# Nanobody swaps against Dethiosulfovibrio acetolactate synthase

The target was acetolactate synthase from Dethiosulfovibrio.

Target sequence: MYRRIGVLAQDEPGTMVRIASMVLRRGYDLVSFSAERGREDGLCWCRLEVAEGQERCDRMILQLRRLMETVEVVLFEGASDFERERRSA

Starting nanobody, numbered sequentially: QVQLVESGGGLVQAGGSLRLSCTASGRSLDDFVIAWFRQAPGKEREFLATVNWLTGSTYYMDSVKGRFTISRDKGKNTVYLQMDSLKPEDTAVYYCTAINLYDRYDQYWGQGTQVTVSS

Computed backbone of the complex, before any changes:
């Protein structure tokens, strides 16, 4: 079972590599990492899929929130995760 | 200025192999990591693997670990992506990137090379 984490971050080509490098260096089991095309406000949603239990996933979310490049970090549940985020904004 | 040129893409049968090359020119890559991304039509841009140019240290996404190998040849200013056990879902345009570890605005993309895996 994979958990999906959304990261709203600066839309710069290197942002994904820097986030991925931090996650992988800390030993998390990162299955995939992708991003949508950037938004007009200079941000983009990145999606991490991780093969981690709840406790380690919660820890990863806290660590991701501390990065200067990240604006928001959420745990996605279900197929319409962007729709849920848009409704809460 | 760094210029990146990918090559080695093409059509291959499922289960087959390809080696992509990314040749850099312009300046020293000592402060850079080199990464491979791919993007299929209608899909998000996906990060695959990275190598630190100076140290040779590598990281892989689990989706490609064991099938793809990133390496570099400093004498040829080239990074390779060896892709084995290819599947139809690996079909995409593959891009290399060079990203300065110390200046996030100092980053470059190649033009991309198409990989098509038929079933």
């Amino acid at each position: 079972m994979y958990r999906r984490i959304g990261v709203l971050a600066q839309d710069e080509p290197g942002t994904m590599v820097r986030i991925a490098s931090m996650v992988l260096r800390r030993g998390y089991d990162l299955v995939s990492f992708s991003a949508e095309r950037g938004r007009e406000d200079g941000l983009c949603w990145c999606r991490l899929e991780v093969a981690e239990g709840q406790e380690r996933c919660d820890r990863m979310i806290l660590q991701l929130r501390r990065l200067m490049e990240t604006v928001e970090v959420v745990l996605f549940e279900g197929a319409s995760d962007f729709e849920r985020e848009r409704r809460s904004a | 200025q760094v210029q990146l040129v990918e090559s080695g893409g093409g059509l291959v049968q499922a289960g087959g192999s390809l080696r992509l090359s990314c040749t850099a020119s312009g300046r020293s890559l000592d402060d850079f990591v080199i990464a491979w991304f791919r993007q299929a039509p209608g899909k998000e841009r996906e990060f695959l693997a990275t190598v630190n140019w100076l140290t040779g240290s590598t990281y892989y996404m689990d989706s490609v670990k064991g099938r793809f190998t990133i390496s570099r040849d400093k004498g040829k200013n080239t990074v390779y992506l060896q892709m084995d056990s290819l599947k139809p879902e690996d079909t995409a345009v593959y891009y290399c990137t060079a990203i300065n570890l110390y200046d996030r605005y100092d980053q470059y993309w190649g033009q991309g090379t198409q990989v098509t895996v038929s079933s």

All structures and outcomes here were computed, and none was confirmed by experiment.

## Trial 1: p.Ile99Leu

Ile99, in the binder's CDR3, packed against Gly14 and Val17 of a target helix. Swapping it for leucine was predicted to diminish binding. No reliable pose emerged, and since the two residues are isomers, side-chain shape may have mattered.

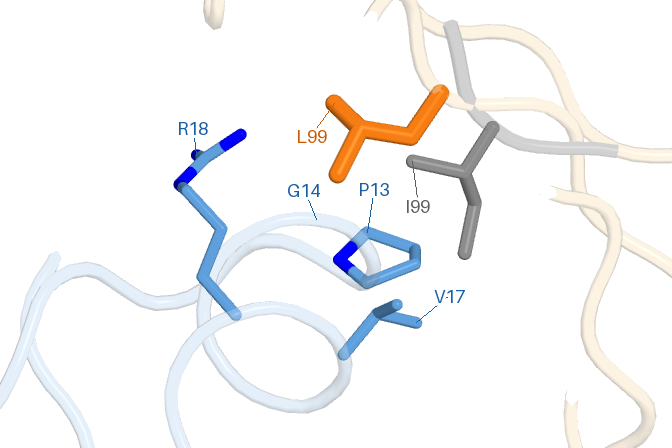
The p.Ile99Leu swap beside target Pro13, Gly14, Val17 and Arg18, with the old side chain gray, the new one orange and target residues blue. Only one of the repeated predictions is pictured each time, with dashes for its possible hydrogen bonds; the discussion ignores those that don't recur across predictions.

## Trial 2: p.Tyr105His

Tyr105 of CDR3 only grazed target Glu12. The calculation disfavored histidine here. The variant's placement was uncertain, and so faint an original contact did not explain the loss.

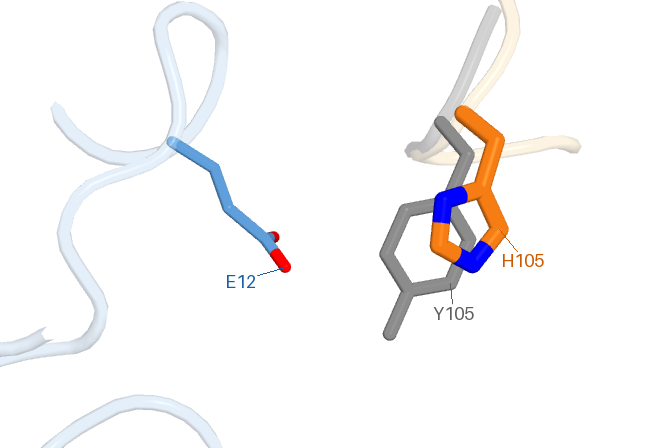
The p.Tyr105His swap, overlaid on the earlier pose, near target Glu12.

## Trial 3: p.Tyr59Arg/p.Arg104Asn

Tyr59 in CDR2 rested on target Leu24, and Arg104 in CDR3 on target Arg18. Together, the swaps were predicted to diminish binding. The complex could not be modelled with confidence, and neither swap could be blamed individually.

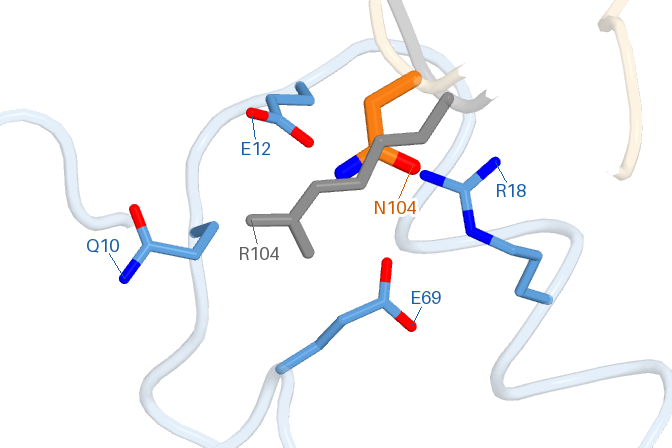
The p.Arg104Asn swap, overlaid on the earlier pose, with target Gln10, Glu12, Arg18 and Glu69.

## Trial 4: p.Ile99Leu/p.Tyr105Phe

This trial combined leucine at binder position 99, which touched target Gly14 and Val17, with removal of the hydroxyl from Tyr105, marginally near target Glu12. The pair was disfavored by the calculation and gave no dependable pose. Leucine had already fared poorly alone, so the effect of phenylalanine remained open.

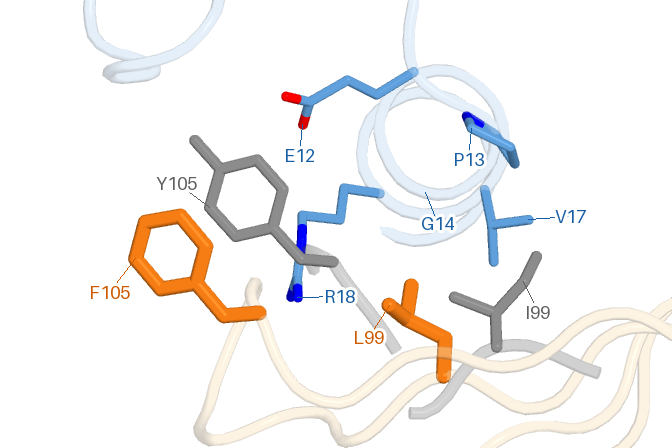
The p.Ile99Leu/p.Tyr105Phe swaps with target Glu12, Pro13, Gly14, Val17 and Arg18.

## Trial 5: p.Tyr105Gly

Glycine removed the binder's Tyr105 side chain and its faint contact with target Glu12. Predicted binding diminished sharply, and the pose was unresolved. Glycine may have loosened CDR3, or the ring may have mattered more than the starting model showed.

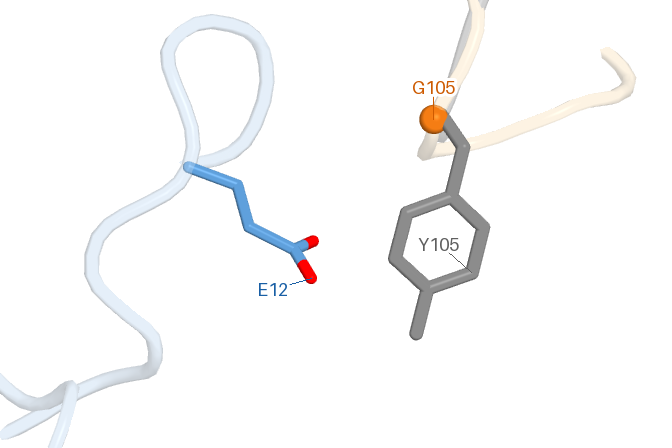
The p.Tyr105Gly swap, overlaid on the earlier pose, near target Glu12.

## Trial 6: p.Gln107Leu

Gln107 of CDR3 lay against target Pro13 and hydrogen-bonded to the backbone of target Gly14. The calculation disfavored leucine, for which it found no convincing pose. Leucine cannot make that side-chain bond, although a poor steric fit was also possible.

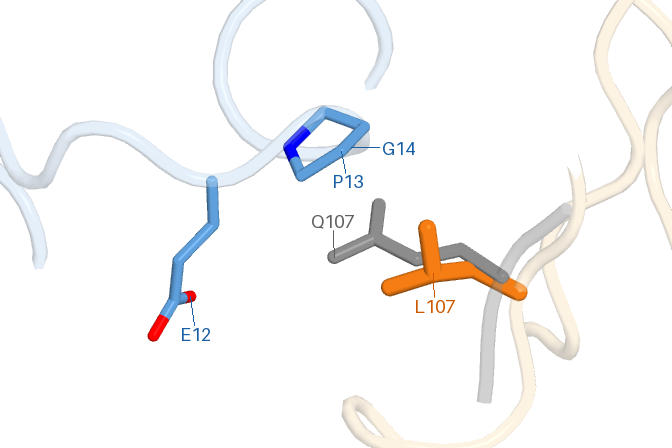
The p.Gln107Leu swap, overlaid on the earlier pose, with target Glu12, Pro13 and Gly14.

## Trial 7: p.Tyr59Leu

The binder's Tyr59, which packed against target Leu24, was replaced by an aliphatic residue. This swap was predicted to diminish binding. No trustworthy pose was available to show why, but hydrophobicity alone appeared insufficient here.

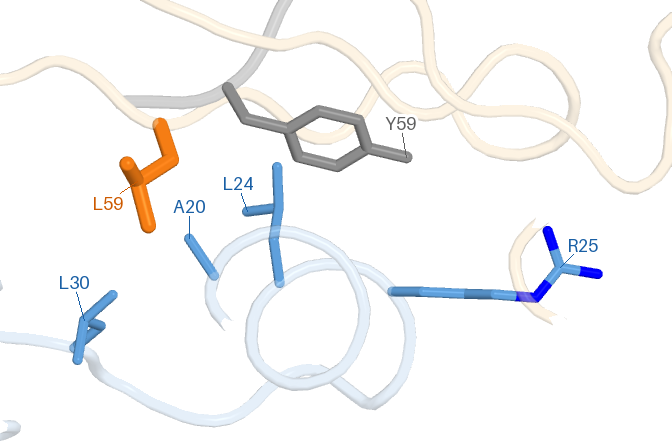
The p.Tyr59Leu swap with target Ala20, Leu24, Arg25 and Leu30.

## Trial 8: p.Asn100Glu

Asn100 in CDR3 made only marginal contact with target Arg18. Glutamate was disfavored by the calculation and left the pose in doubt. A negative charge in the general vicinity of that arginine was apparently not enough.

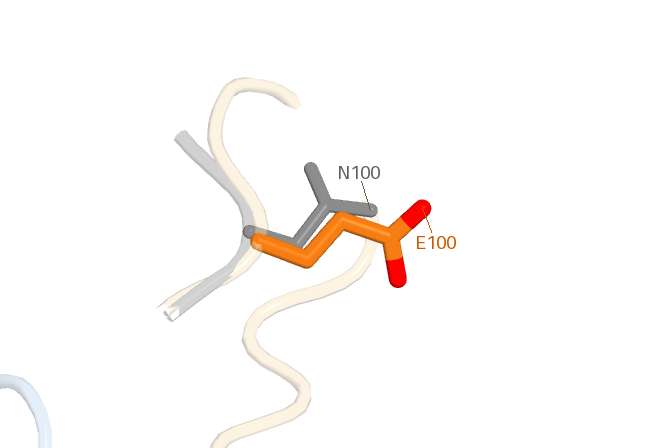
The p.Asn100Glu swap, overlaid on the earlier pose, with no target residue close enough to draw.

## Trial 9: p.Gln107Ser

Serine shortened binder residue 107, which touched target Pro13 and bonded to the Gly14 backbone. Predicted binding was essentially unchanged, and the baseline was retained. Ser107 kept the Pro13 contact without the hydrogen bond, while binder Tyr59 gained contact with target Arg25. The bond thus seemed dispensable, making shape the likelier problem for leucine.

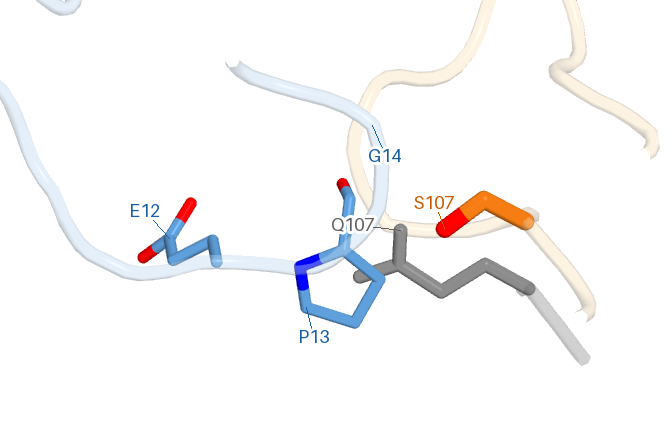
The p.Gln107Ser swap with target Glu12, Pro13 and Gly14.

## Trial 10: p.Thr50Ser

Thr50 of CDR2 brushed target Val17. Removing its methyl group was predicted to diminish binding. The variant could not be placed reliably, and the slight original contact offered little explanation.

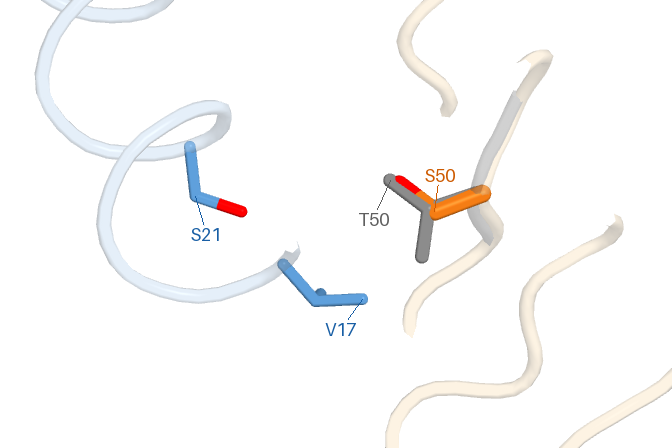
The p.Thr50Ser swap, overlaid on the earlier pose, with target Val17 and Ser21.

## Trial 11: p.Val33Leu/p.Arg104Glu

Val33 in CDR1 scarcely reached target Val17, while binder Arg104 packed against the like-charged target Arg18. The double swap was predicted to boost binding greatly and became the baseline.

The pose shifted. Leu33 packed against target Ser21, and Glu104 stayed against Arg18. Binder Phe47 exchanged target Val17 for Leu24 and Leu30, binder Tyr59 hydrogen-bonded to target Asp29, and binder Asp62 no longer sat near that like charge. Binder Ile99 lost contact with target Gly14. Charge reversal plausibly suited a helix bearing Arg18 and Arg25, and leucine offered longer reach, but their contributions were not separated.

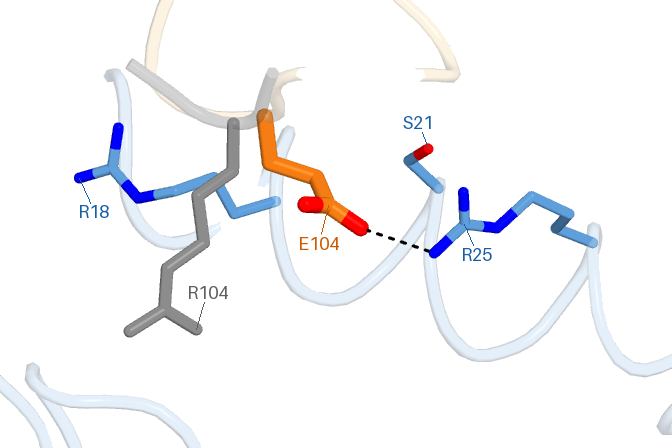
The p.Arg104Glu swap, with the old binder overlaid on the new pose, beside target Arg18, Ser21 and Arg25.

## Trial 12: p.Tyr105Phe

In the shifted pose, binder Tyr105 packed against target Arg18, Met68 and Glu69 and hydrogen-bonded to Glu69. The calculation disfavored phenylalanine. Phe105 retained only a glancing contact with Arg18, suggesting that the hydroxyl helped seat the ring.

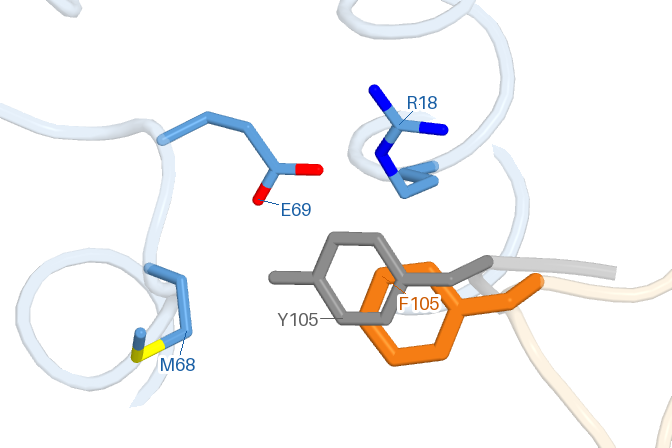
The p.Tyr105Phe swap with target Arg18, Met68 and Glu69.

## Trial 13: p.Ile99Val/p.Tyr105Gln

Binder Ile99 now touched target Val17, Arg18 and Ser21, and Tyr105 bridged target Arg18, Met68 and Glu69. Replacing both was predicted to diminish binding.

Val99 touched Gly14, Val17 and Arg18 but not Ser21, and Gln105 made no stable contact. Among other rearrangements, binder Phe47 lost target Leu24 and Leu30. Losing the tyrosine was a plausible cause, though valine was not tested alone.

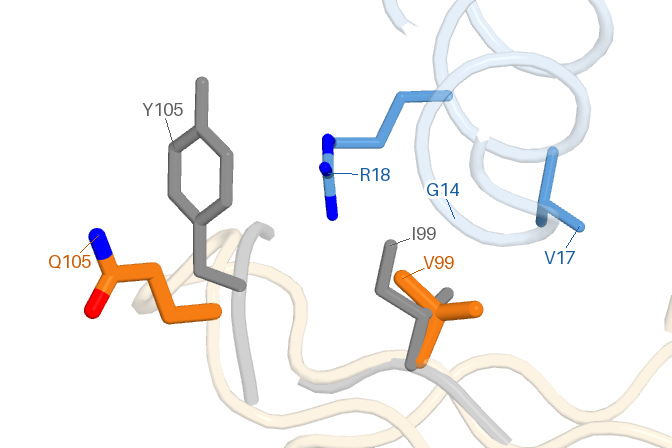
The p.Ile99Val/p.Tyr105Gln swaps, with the old binder overlaid on the new pose, beside target Gly14, Val17 and Arg18.

## Trial 14: p.Gln107Val

Binder Gln107 lay against target Gly14 and bonded to its backbone. Valine was favored by the calculation and was carried into the baseline. Val107 packed against target Val17, and binder Trp109 gained a hydrogen bond to the target Pro13 backbone. A compact, β-branched group probably suited this nonpolar spot, although the longer leucine had been tried only before the pose shifted.

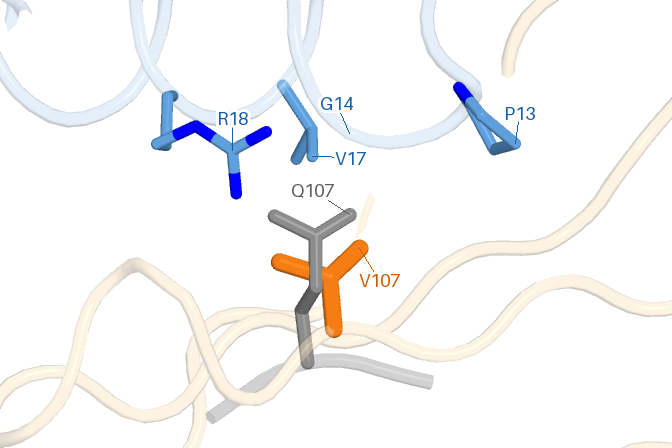
The p.Gln107Val swap with target Pro13, Gly14, Val17 and Arg18.

## Trial 15: p.Tyr105Gly/p.Val107Ser

These swaps replaced binder Tyr105, set against target Arg18, Met68 and Glu69, and Val107, set against target Val17. The calculation strongly disfavored the combination. Gly105 only skimmed Arg18, Ser107 only skimmed Gly14 and Val17, and binder Ile99 lost target Ser21. Reduced CDR3 packing was the likely cause, consistent with the earlier result for glycine alone.

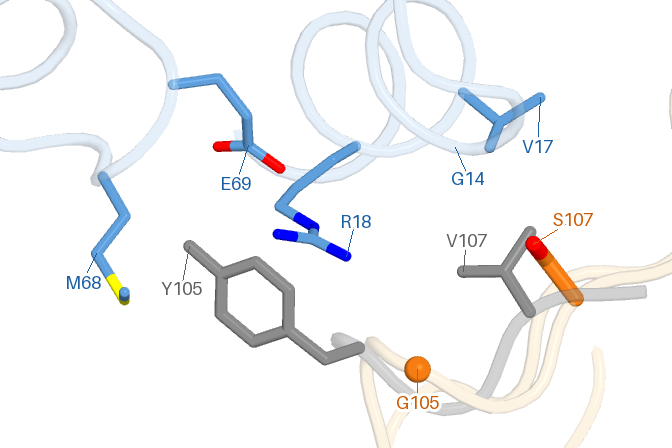
The p.Tyr105Gly/p.Val107Ser swaps with target Gly14, Val17, Arg18, Met68 and Glu69.

## Trial 16: p.Tyr105His

Histidine was revisited with binder Tyr105 now contacting target Arg18, Met68 and Glu69. It was again predicted to diminish binding.

His105 made only slight contact with Arg18 and Met68. Binder Glu104 lost a salt bridge to target Arg25, while binder Ile99 and Val107 lost target Ser21 and Val17, respectively. Tyrosine's full length and hydroxyl seemed to help position the whole loop.

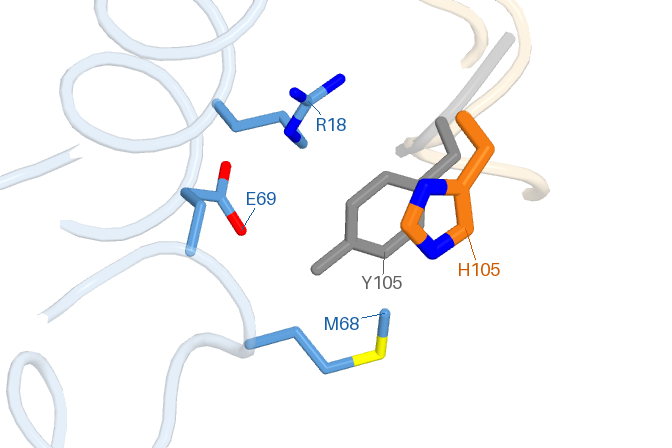
The p.Tyr105His swap with target Arg18, Met68 and Glu69.

## Trial 17: p.Tyr59Gln

Binder Tyr59 packed against target Leu24 and Leu30 and hydrogen-bonded to Asp29 and the Leu30 backbone. Glutamine was predicted to boost binding and joined the baseline.

Gln59 kept only the Leu24 contact. Binder Met61 gained packing against target Val31, and binder Glu44 lost packing against target Ser34. These changes did not readily explain the gain, and leucine and arginine had been tested only before the pose shifted.

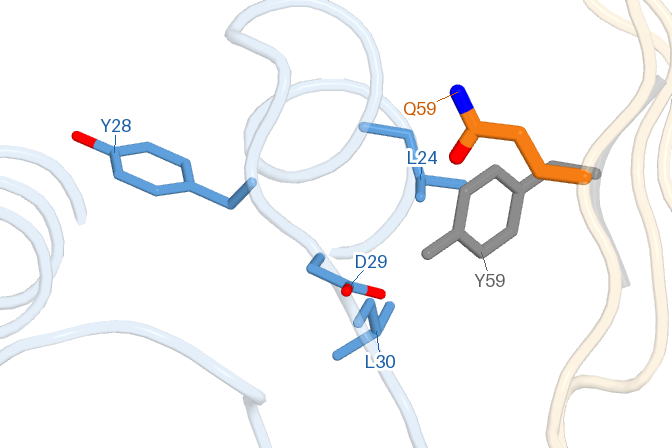
The p.Tyr59Gln swap with target Leu24, Tyr28, Asp29 and Leu30.

## Final design

The best design carried p.Val33Leu/p.Tyr59Gln/p.Arg104Glu/p.Gln107Val. It was strongly favored over the start by the calculation, and its interface was modelled with confidence.

Final sequence: QVQLVESGGGLVQAGGSLRLSCTASGRSLDDFLIAWFRQAPGKEREFLATVNWLTGSTQYMDSVKGRFTISRDKGKNTVYLQMDSLKPEDTAVYYCTAINLYDEYDVYWGQGTQVTVSS

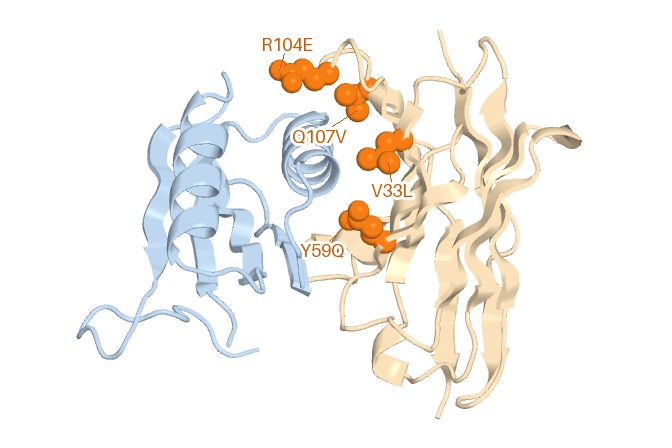
The final complex, with the target pale blue, the binder pale orange and side chains differing from the start as orange spheres.

## What the predictions favored for this target

The predictions favored nonpolar coverage of the target helix around Val17, supplied by binder Phe37, Ile99, Val107 and Trp109, with Leu33 against target Ser21. The binder's framework also contributed, although it was never varied. Its Phe47 covered target Ala20, Leu24, Leu30 and Phe33. Binder Arg45, Phe47 and Asp62 made backbone hydrogen bonds to target strand residues Ala35, Phe33 and Val31, respectively, and binder Glu44 paired with target Arg47.

Beside target Arg18, the calculation favored glutamate at binder position 104, tested only together with Leu33, and tyrosine at 105. Every replacement of that tyrosine was disfavored, glycine most of all, although its bond to target Glu69 did not persist in the final model. Compact valine at binder position 107 and glutamine at 59, against target Leu24, were each favored on their own.

The swaps to avoid, judged on the starting design only, were leucine at binder positions 59, 99 or 107, serine at 50 and glutamate at 100.